The target was a DNA alkylation repair protein.

Target sequence: MYKELEAALLAQKNPQDAAFLQRFFKTGAGEYGEGDKFLGVRVPNVRAVTKQYYKDLSIKDVAELLKSPWHEVRLSALVAMTLQFPKAELCYKTALYKLYIKNIGIGINNWDLVDISCPHIVGAYVFNTDTAALHALARGGLWQKRVAVISTFYFLRKGIVEESLYICELLVDEKHDLLQKAVGWCLREIGKIDEPVLLTFLEQHAATMPRTMLRYSLEKLPQVRRLYYMSLKK

Starting nanobody sequence: QVQLQESGGGLVQAGGSLRLSCKASGIDLKNVLVTWYRQAPGKERELVALIRDGIGTLTVDSVKGRFTISRDNVQNTVYLEMNNLKPEDTAVYYCNAEHFVLQTDYWGQGTQVTVSS

Every structure below was modeled, and every statement about binding is a prediction drawn from those models rather than a measurement.

## Variant 1: L58→G

With L58→G applied in CDR2, predicted binding was enhanced over the starting design. The leucine had rested against the target's F20, R23 and F24, whereas glycine only grazed F20. The binder's Y37 and L47 also lost their contacts with target R42. These losses did not explain the gain, but they suggested that the leucine was dispensable. This variant became the current lead.

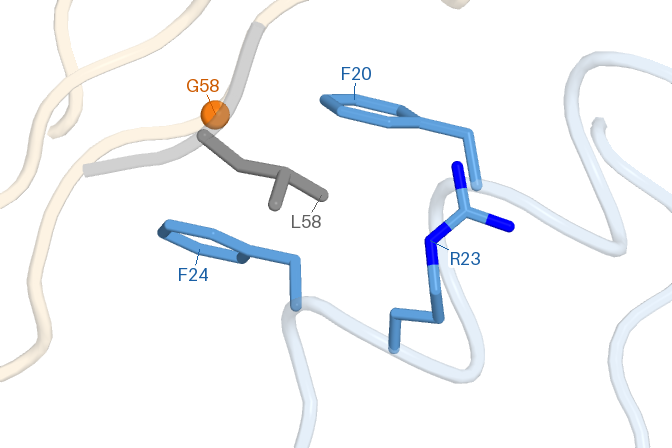
L58→G beside target F20, R23 and F24, with the old side chain in gray, the new residue in orange and target residues in blue. Only one of the repeated predictions is pictured each time, with dashes for its possible hydrogen bonds; the discussion ignores those that don't recur across predictions.

## Variant 2: L50→Y + T59→Y

Modeled here was L50→Y + T59→Y in CDR2, and it appeared to impair binding severely. L50 had packed against the target's F20 and F24, while T59 had only brushed F20. The variant could not be placed reliably on the target. Two large rings may have crowded this aromatic patch, though neither mutation was tested alone. The current lead was kept.

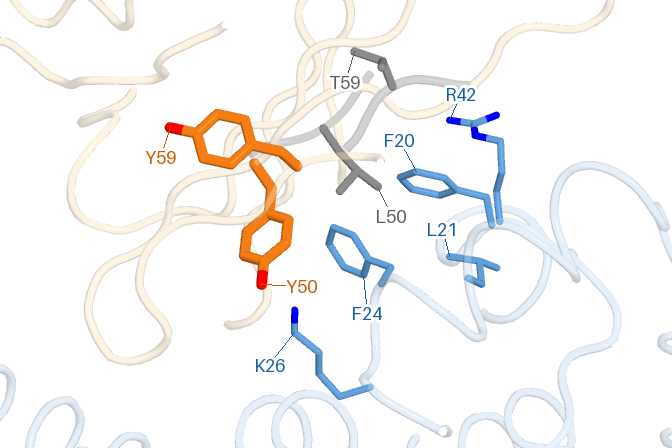
L50→Y + T59→Y near target F20, L21, F24, K26 and R42.

## Variant 3: E98→R

Introducing E98→R in CDR3 brought a steep decline in predicted binding. The glutamate had formed a salt bridge with target R47 and lain against V43. Arginine still reached the target's V43, and also P44, but the salt bridge was gone. Putting a positive charge where R47 had found a negative partner was the likely cost, and a new salt bridge between binder R52 and target D115 did not make up for it. The mutation was dropped.

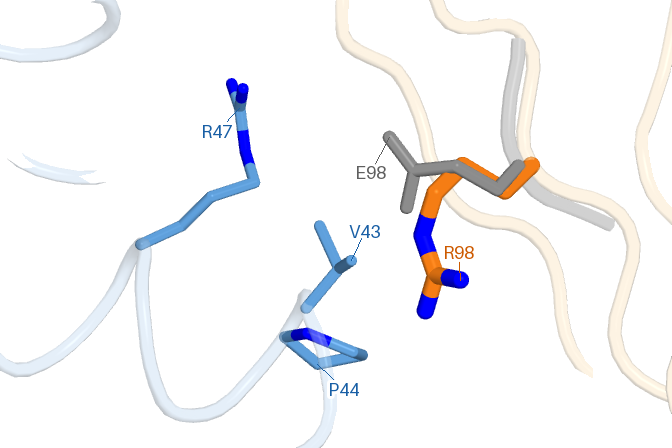
E98→R with target V43, P44 and R47.

## Variant 4: D53→N + I55→T

The D53→N + I55→T variant showed greatly reduced binding in the prediction. In the current lead's CDR2, D53 lay against target Y216, and I55 against target F24 and W111. No dependable binding pose emerged after the change. A smaller, polar threonine would plausibly suit those aromatic rings less well, but the loss of the aspartate's charge could also have mattered. Neither mutation was kept.

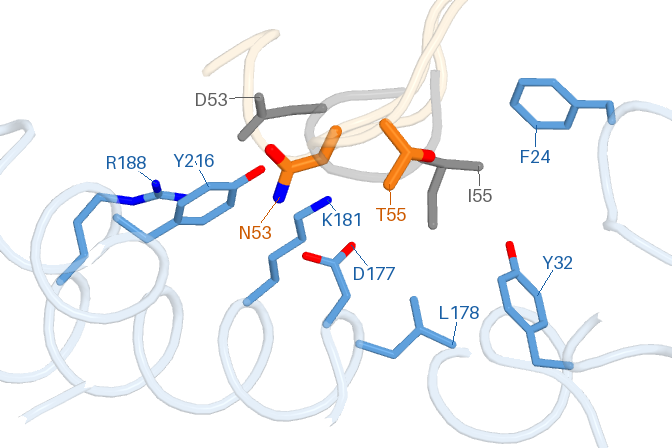
D53→N + I55→T laid onto the current lead's pose, near target F24, Y32, K181, R188 and Y216.

## Variant 5: R52→S

With R52→S applied in CDR2, binding was predicted to weaken. The arginine had looked like a liability because it sat near the target's positively charged R146, yet it also packed against target W111. Serine removed the like-charge pairing but scarcely reached the tryptophan. The long side chain's packing was apparently worth more than any repulsion cost, and R52 stayed.

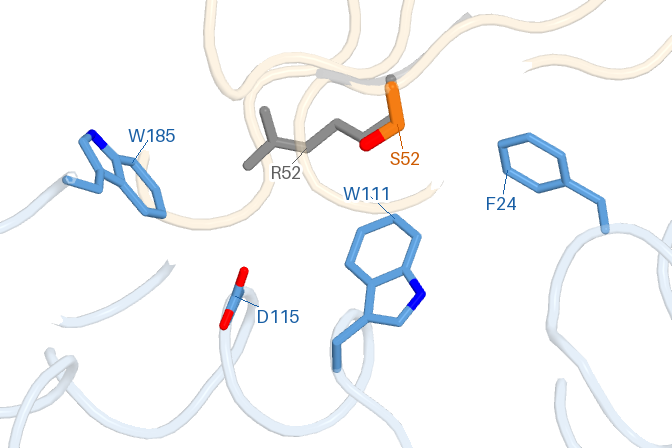
R52→S with target F24, W111, D115 and W185.

## Variant 6: L50→E + G56→P

When L50→E + G56→P was modeled in CDR2, it appeared to damage binding badly. L50 had covered the target's F20 and F24, and G56 had lain at the edge of F24. The variant's placement was too uncertain to read contacts from. A carboxylate is costly to bury against phenylalanines, and proline restricts a backbone that glycine leaves free, so either could have been responsible. Both were discarded.

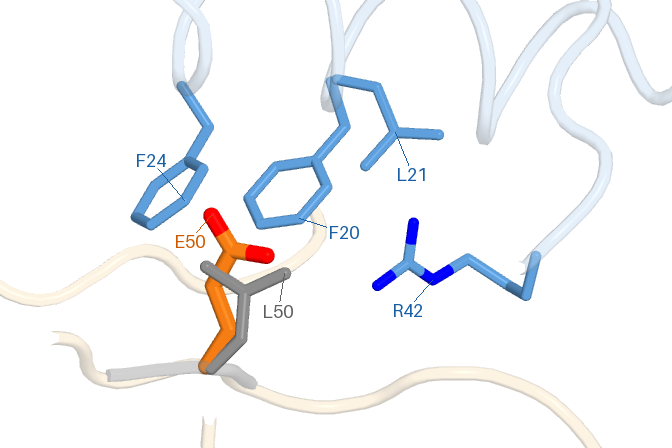
L50→E laid onto the current lead's pose, with target F20, L21, F24 and R42.

## Variant 7: L102→N

Introducing L102→N in CDR3 gave essentially no shift in predicted binding. Leucine had leaned on target R157, while asparagine made only glancing contact with R157 and H120. The neighboring binder residue Q103 gained packing against target H120. Position 102 thus seemed to need no large hydrophobic group, but with nothing gained overall, the current lead stood.

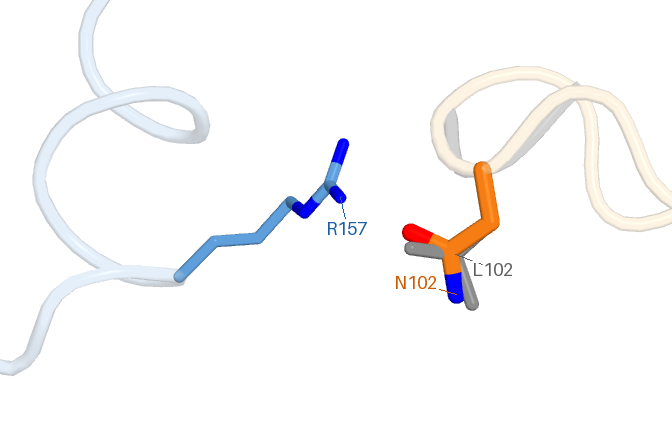
L102→N beside target R157.

## Variant 8: L50→I + G56→Y

The L50→I + G56→Y variant, altered in CDR2, showed reduced binding in the model. Isoleucine kept the contacts with target F20 and F24. Tyrosine added packing against the target's F24 and K26, plus a hydrogen bond to the F24 backbone. However, the binder's G54 lost its backbone hydrogen bond to target K181, and binder L47 came away from target D17. The new contacts may have been made at the expense of the existing fit, and the pair was not carried forward.

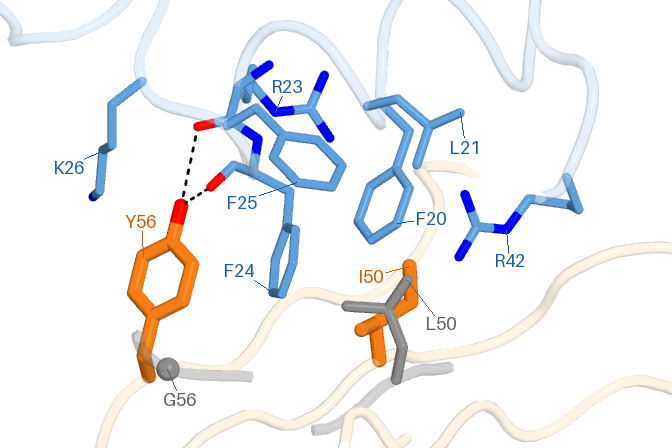
L50→I + G56→Y among target residues including F20, F24 and K26.

## Variant 9: I55→L

With I55→L applied in CDR2, computed binding was reduced. Isoleucine had touched both F24 and W111 of the target, whereas leucine held only W111. A salt bridge between binder D28 and target K192 also disappeared. Since these side chains are isomers, the result suggested that the position of the branch mattered here, beyond hydrophobicity alone. I55 was retained.

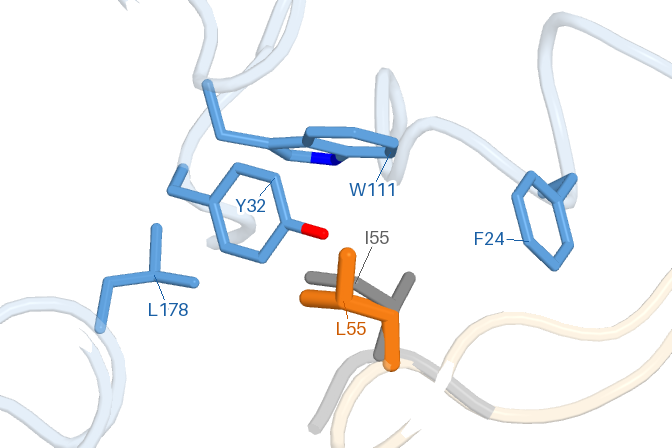
I55→L with target F24, Y32, W111 and L178.

## Variant 10: T35→F + D53→G + T59→L + F100→Y

Modeled in this case was T35→F + D53→G + T59→L + F100→Y, spanning all three CDRs, and it appeared to impair binding heavily. T35 and T59 had been marginal contacts, and D53 had rested on target Y216. F100 had nestled among the target's V43, W111, D112, D115 and I116, where even an added hydroxyl might be awkward. Without a trustworthy pose, and with four simultaneous mutations, the cause remained open. The current lead was unchanged.

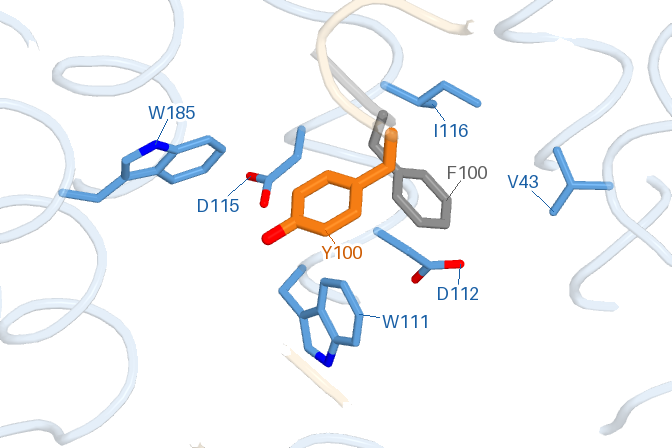
F100→Y with target V43, W111, D112, D115, I116 and W185.

## Variant 11: L50→M

Introducing L50→M in CDR2 left predicted binding about where it was. Methionine preserved the packing against target F20 and F24 and extended to the target's L21 and R42, while binder L47 lost contact with target D17. A flexible hydrophobic chain of similar size seemed acceptable here, although touching more residues brought no clear benefit. The current lead kept its leucine.

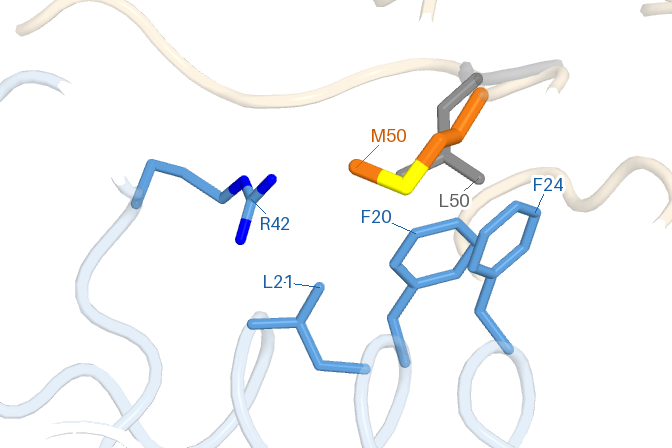
L50→M with target F20, L21, F24 and R42.

## Variant 12: T57→S + D105→Q

The T57→S + D105→Q variant showed improved binding in the prediction. In CDR2, serine skimmed target F24 just as threonine had. In CDR3, D105 had packed against target P44 and formed a salt bridge with R47, and glutamine touched both only lightly. Elsewhere, binder L47 regained contact with target R42, and binder Q103 with target H120. A small resettling of the interface may have outweighed the lost salt bridge, though neither mutation could be credited alone. This variant became the current lead.

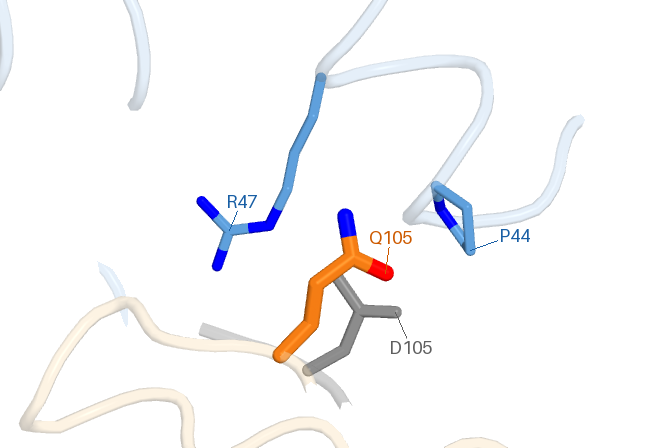
D105→Q beside target P44 and R47.

## Variant 13: D53→N + I55→W + F100→K + Q103→E

With D53→N + I55→W + F100→K + Q103→E applied across CDR2 and CDR3, predicted binding fell sharply. I55 and F100 had both packed against target W111, Q103 had hydrogen-bonded to target T82 and the backbone of I116, and D53 had by now only grazed target Y216. The model found no convincing arrangement for the variant. New charges at closely packed CDR3 positions, or tryptophan's bulk at 55, could have spoiled the fit. All four mutations were dropped.

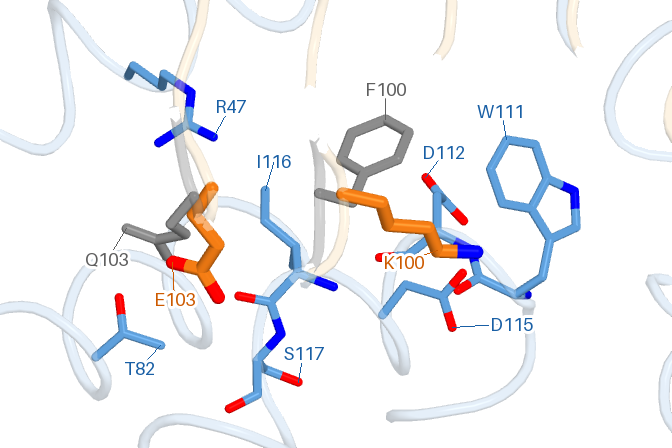
F100→K + Q103→E laid onto the current lead's pose, near target R47, T82, W111, D112, D115 and I116.

## Variant 14: D28→G + G54→R + G56→D + F100→W

When D28→G + G54→R + G56→D + F100→W was modeled, it appeared to weaken binding greatly. In CDR1, glycine gave up the salt bridge from D28 to target K220. In CDR2, R54 lost the glycine's backbone hydrogen bonds to target K181 and Y216 and sat near the like-charged target R215, while I55 came away from target F24 and W111.

There were gains too: D56 paired with target K181, and W100 in CDR3 kept most of the phenylalanine's contacts while adding a backbone hydrogen bond to target H120. The losses presumably outweighed these, and the current lead stood.

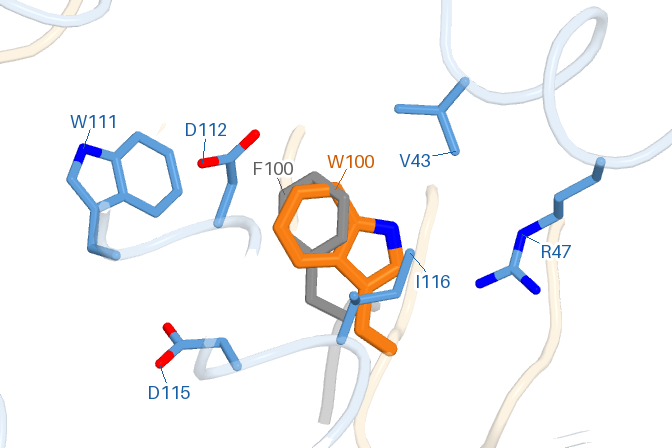
F100→W with target V43, R47, W111, D112, D115 and I116.

## Variant 15: L50→V + F100→G

Introducing L50→V + F100→G produced a large decline in computed binding. The first mutation shortened the CDR2 side chain that met target F20 and F24. The second removed the CDR3 ring that sat against target W111, I116 and their neighbors. No reliable pose remained, plausibly because two hydrophobic contact sites were trimmed at once. Neither mutation was adopted.

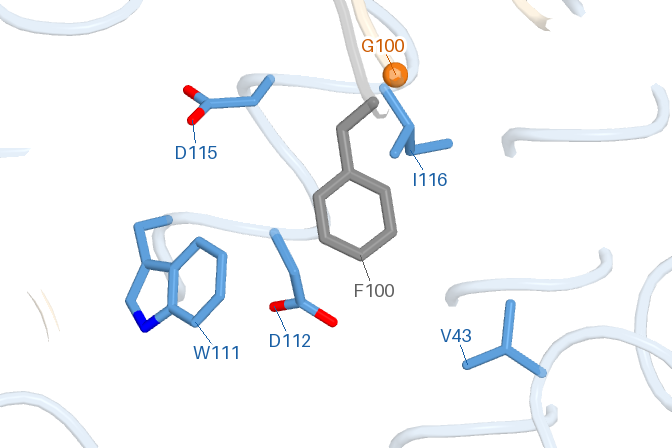
F100→G with target V43, W111, D112, D115 and I116.

## Variant 16: K30→R + H99→D + L102→A + T104→V

The K30→R + H99→D + L102→A + T104→V variant showed improved binding in the model. In CDR1, arginine kept the lysine's salt bridge to target E219 and remained near target R188. In CDR3, D99 made no lasting contact where histidine had brushed target W185, A102 largely withdrew from target R157, and V104 skimmed target R47 as threonine had. These contacts did not explain the gain or single out a mutation. All four were carried forward.

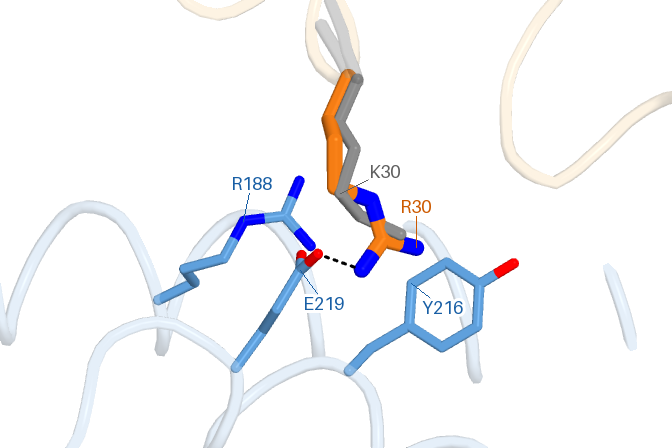
K30→R with target R188, Y216 and E219.

## The resulting design

The best design overall carried K30→R + T57→S + L58→G + H99→D + L102→A + T104→V + D105→Q. It was predicted to bind far better than the starting nanobody, and its interface was modeled with confidence.

Final sequence: QVQLQESGGGLVQAGGSLRLSCKASGIDLRNVLVTWYRQAPGKERELVALIRDGIGSGTVDSVKGRFTISRDNVQNTVYLEMNNLKPEDTAVYYCNAEDFVAQVQYWGQGTQVTVSS

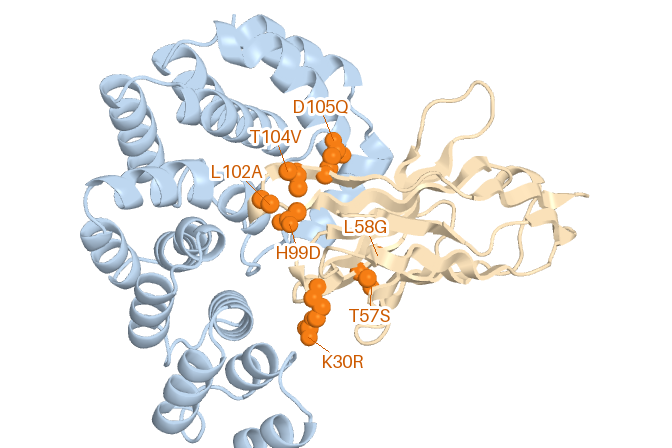
The whole final complex, with the target in pale blue, the binder in pale orange and side chains that differ from the start as orange spheres.

## What the target wanted from a binder

The predictions favored preserving the binder's hydrophobic contacts. Position 50 suited leucine or methionine against target F20 and F24, and position 55 preferred isoleucine to leucine for spanning target F24 and W111. Arginine at 52 did better than serine against W111. Every variant that replaced F100 fared much worse, although each carried other mutations too.

Among polar contacts, the clearest preference was for glutamate over arginine at 98, opposite target R47. The best design also kept D28 paired with target K192 and K220, and a positive residue at 30 beside target E219. Its hydrogen bonds ran from N31 to target W185, R188 and E189, from the G54 backbone to target K181 and Y216, and from Q103 to target R47 and T82. Apart from 98, none of these positions was tested alone.

Predicted gains came with mutations around this core, including smaller residues at 58 and 102 and a neutral one at 105, though only L58→G was isolated. The predictions argued against reversing the charge at 98 and, less directly, against charged or bulky aromatic residues at 50 or replacing the CDR2 glycines at 54 and 56. Added contacts alone were a poor guide to better predicted binding.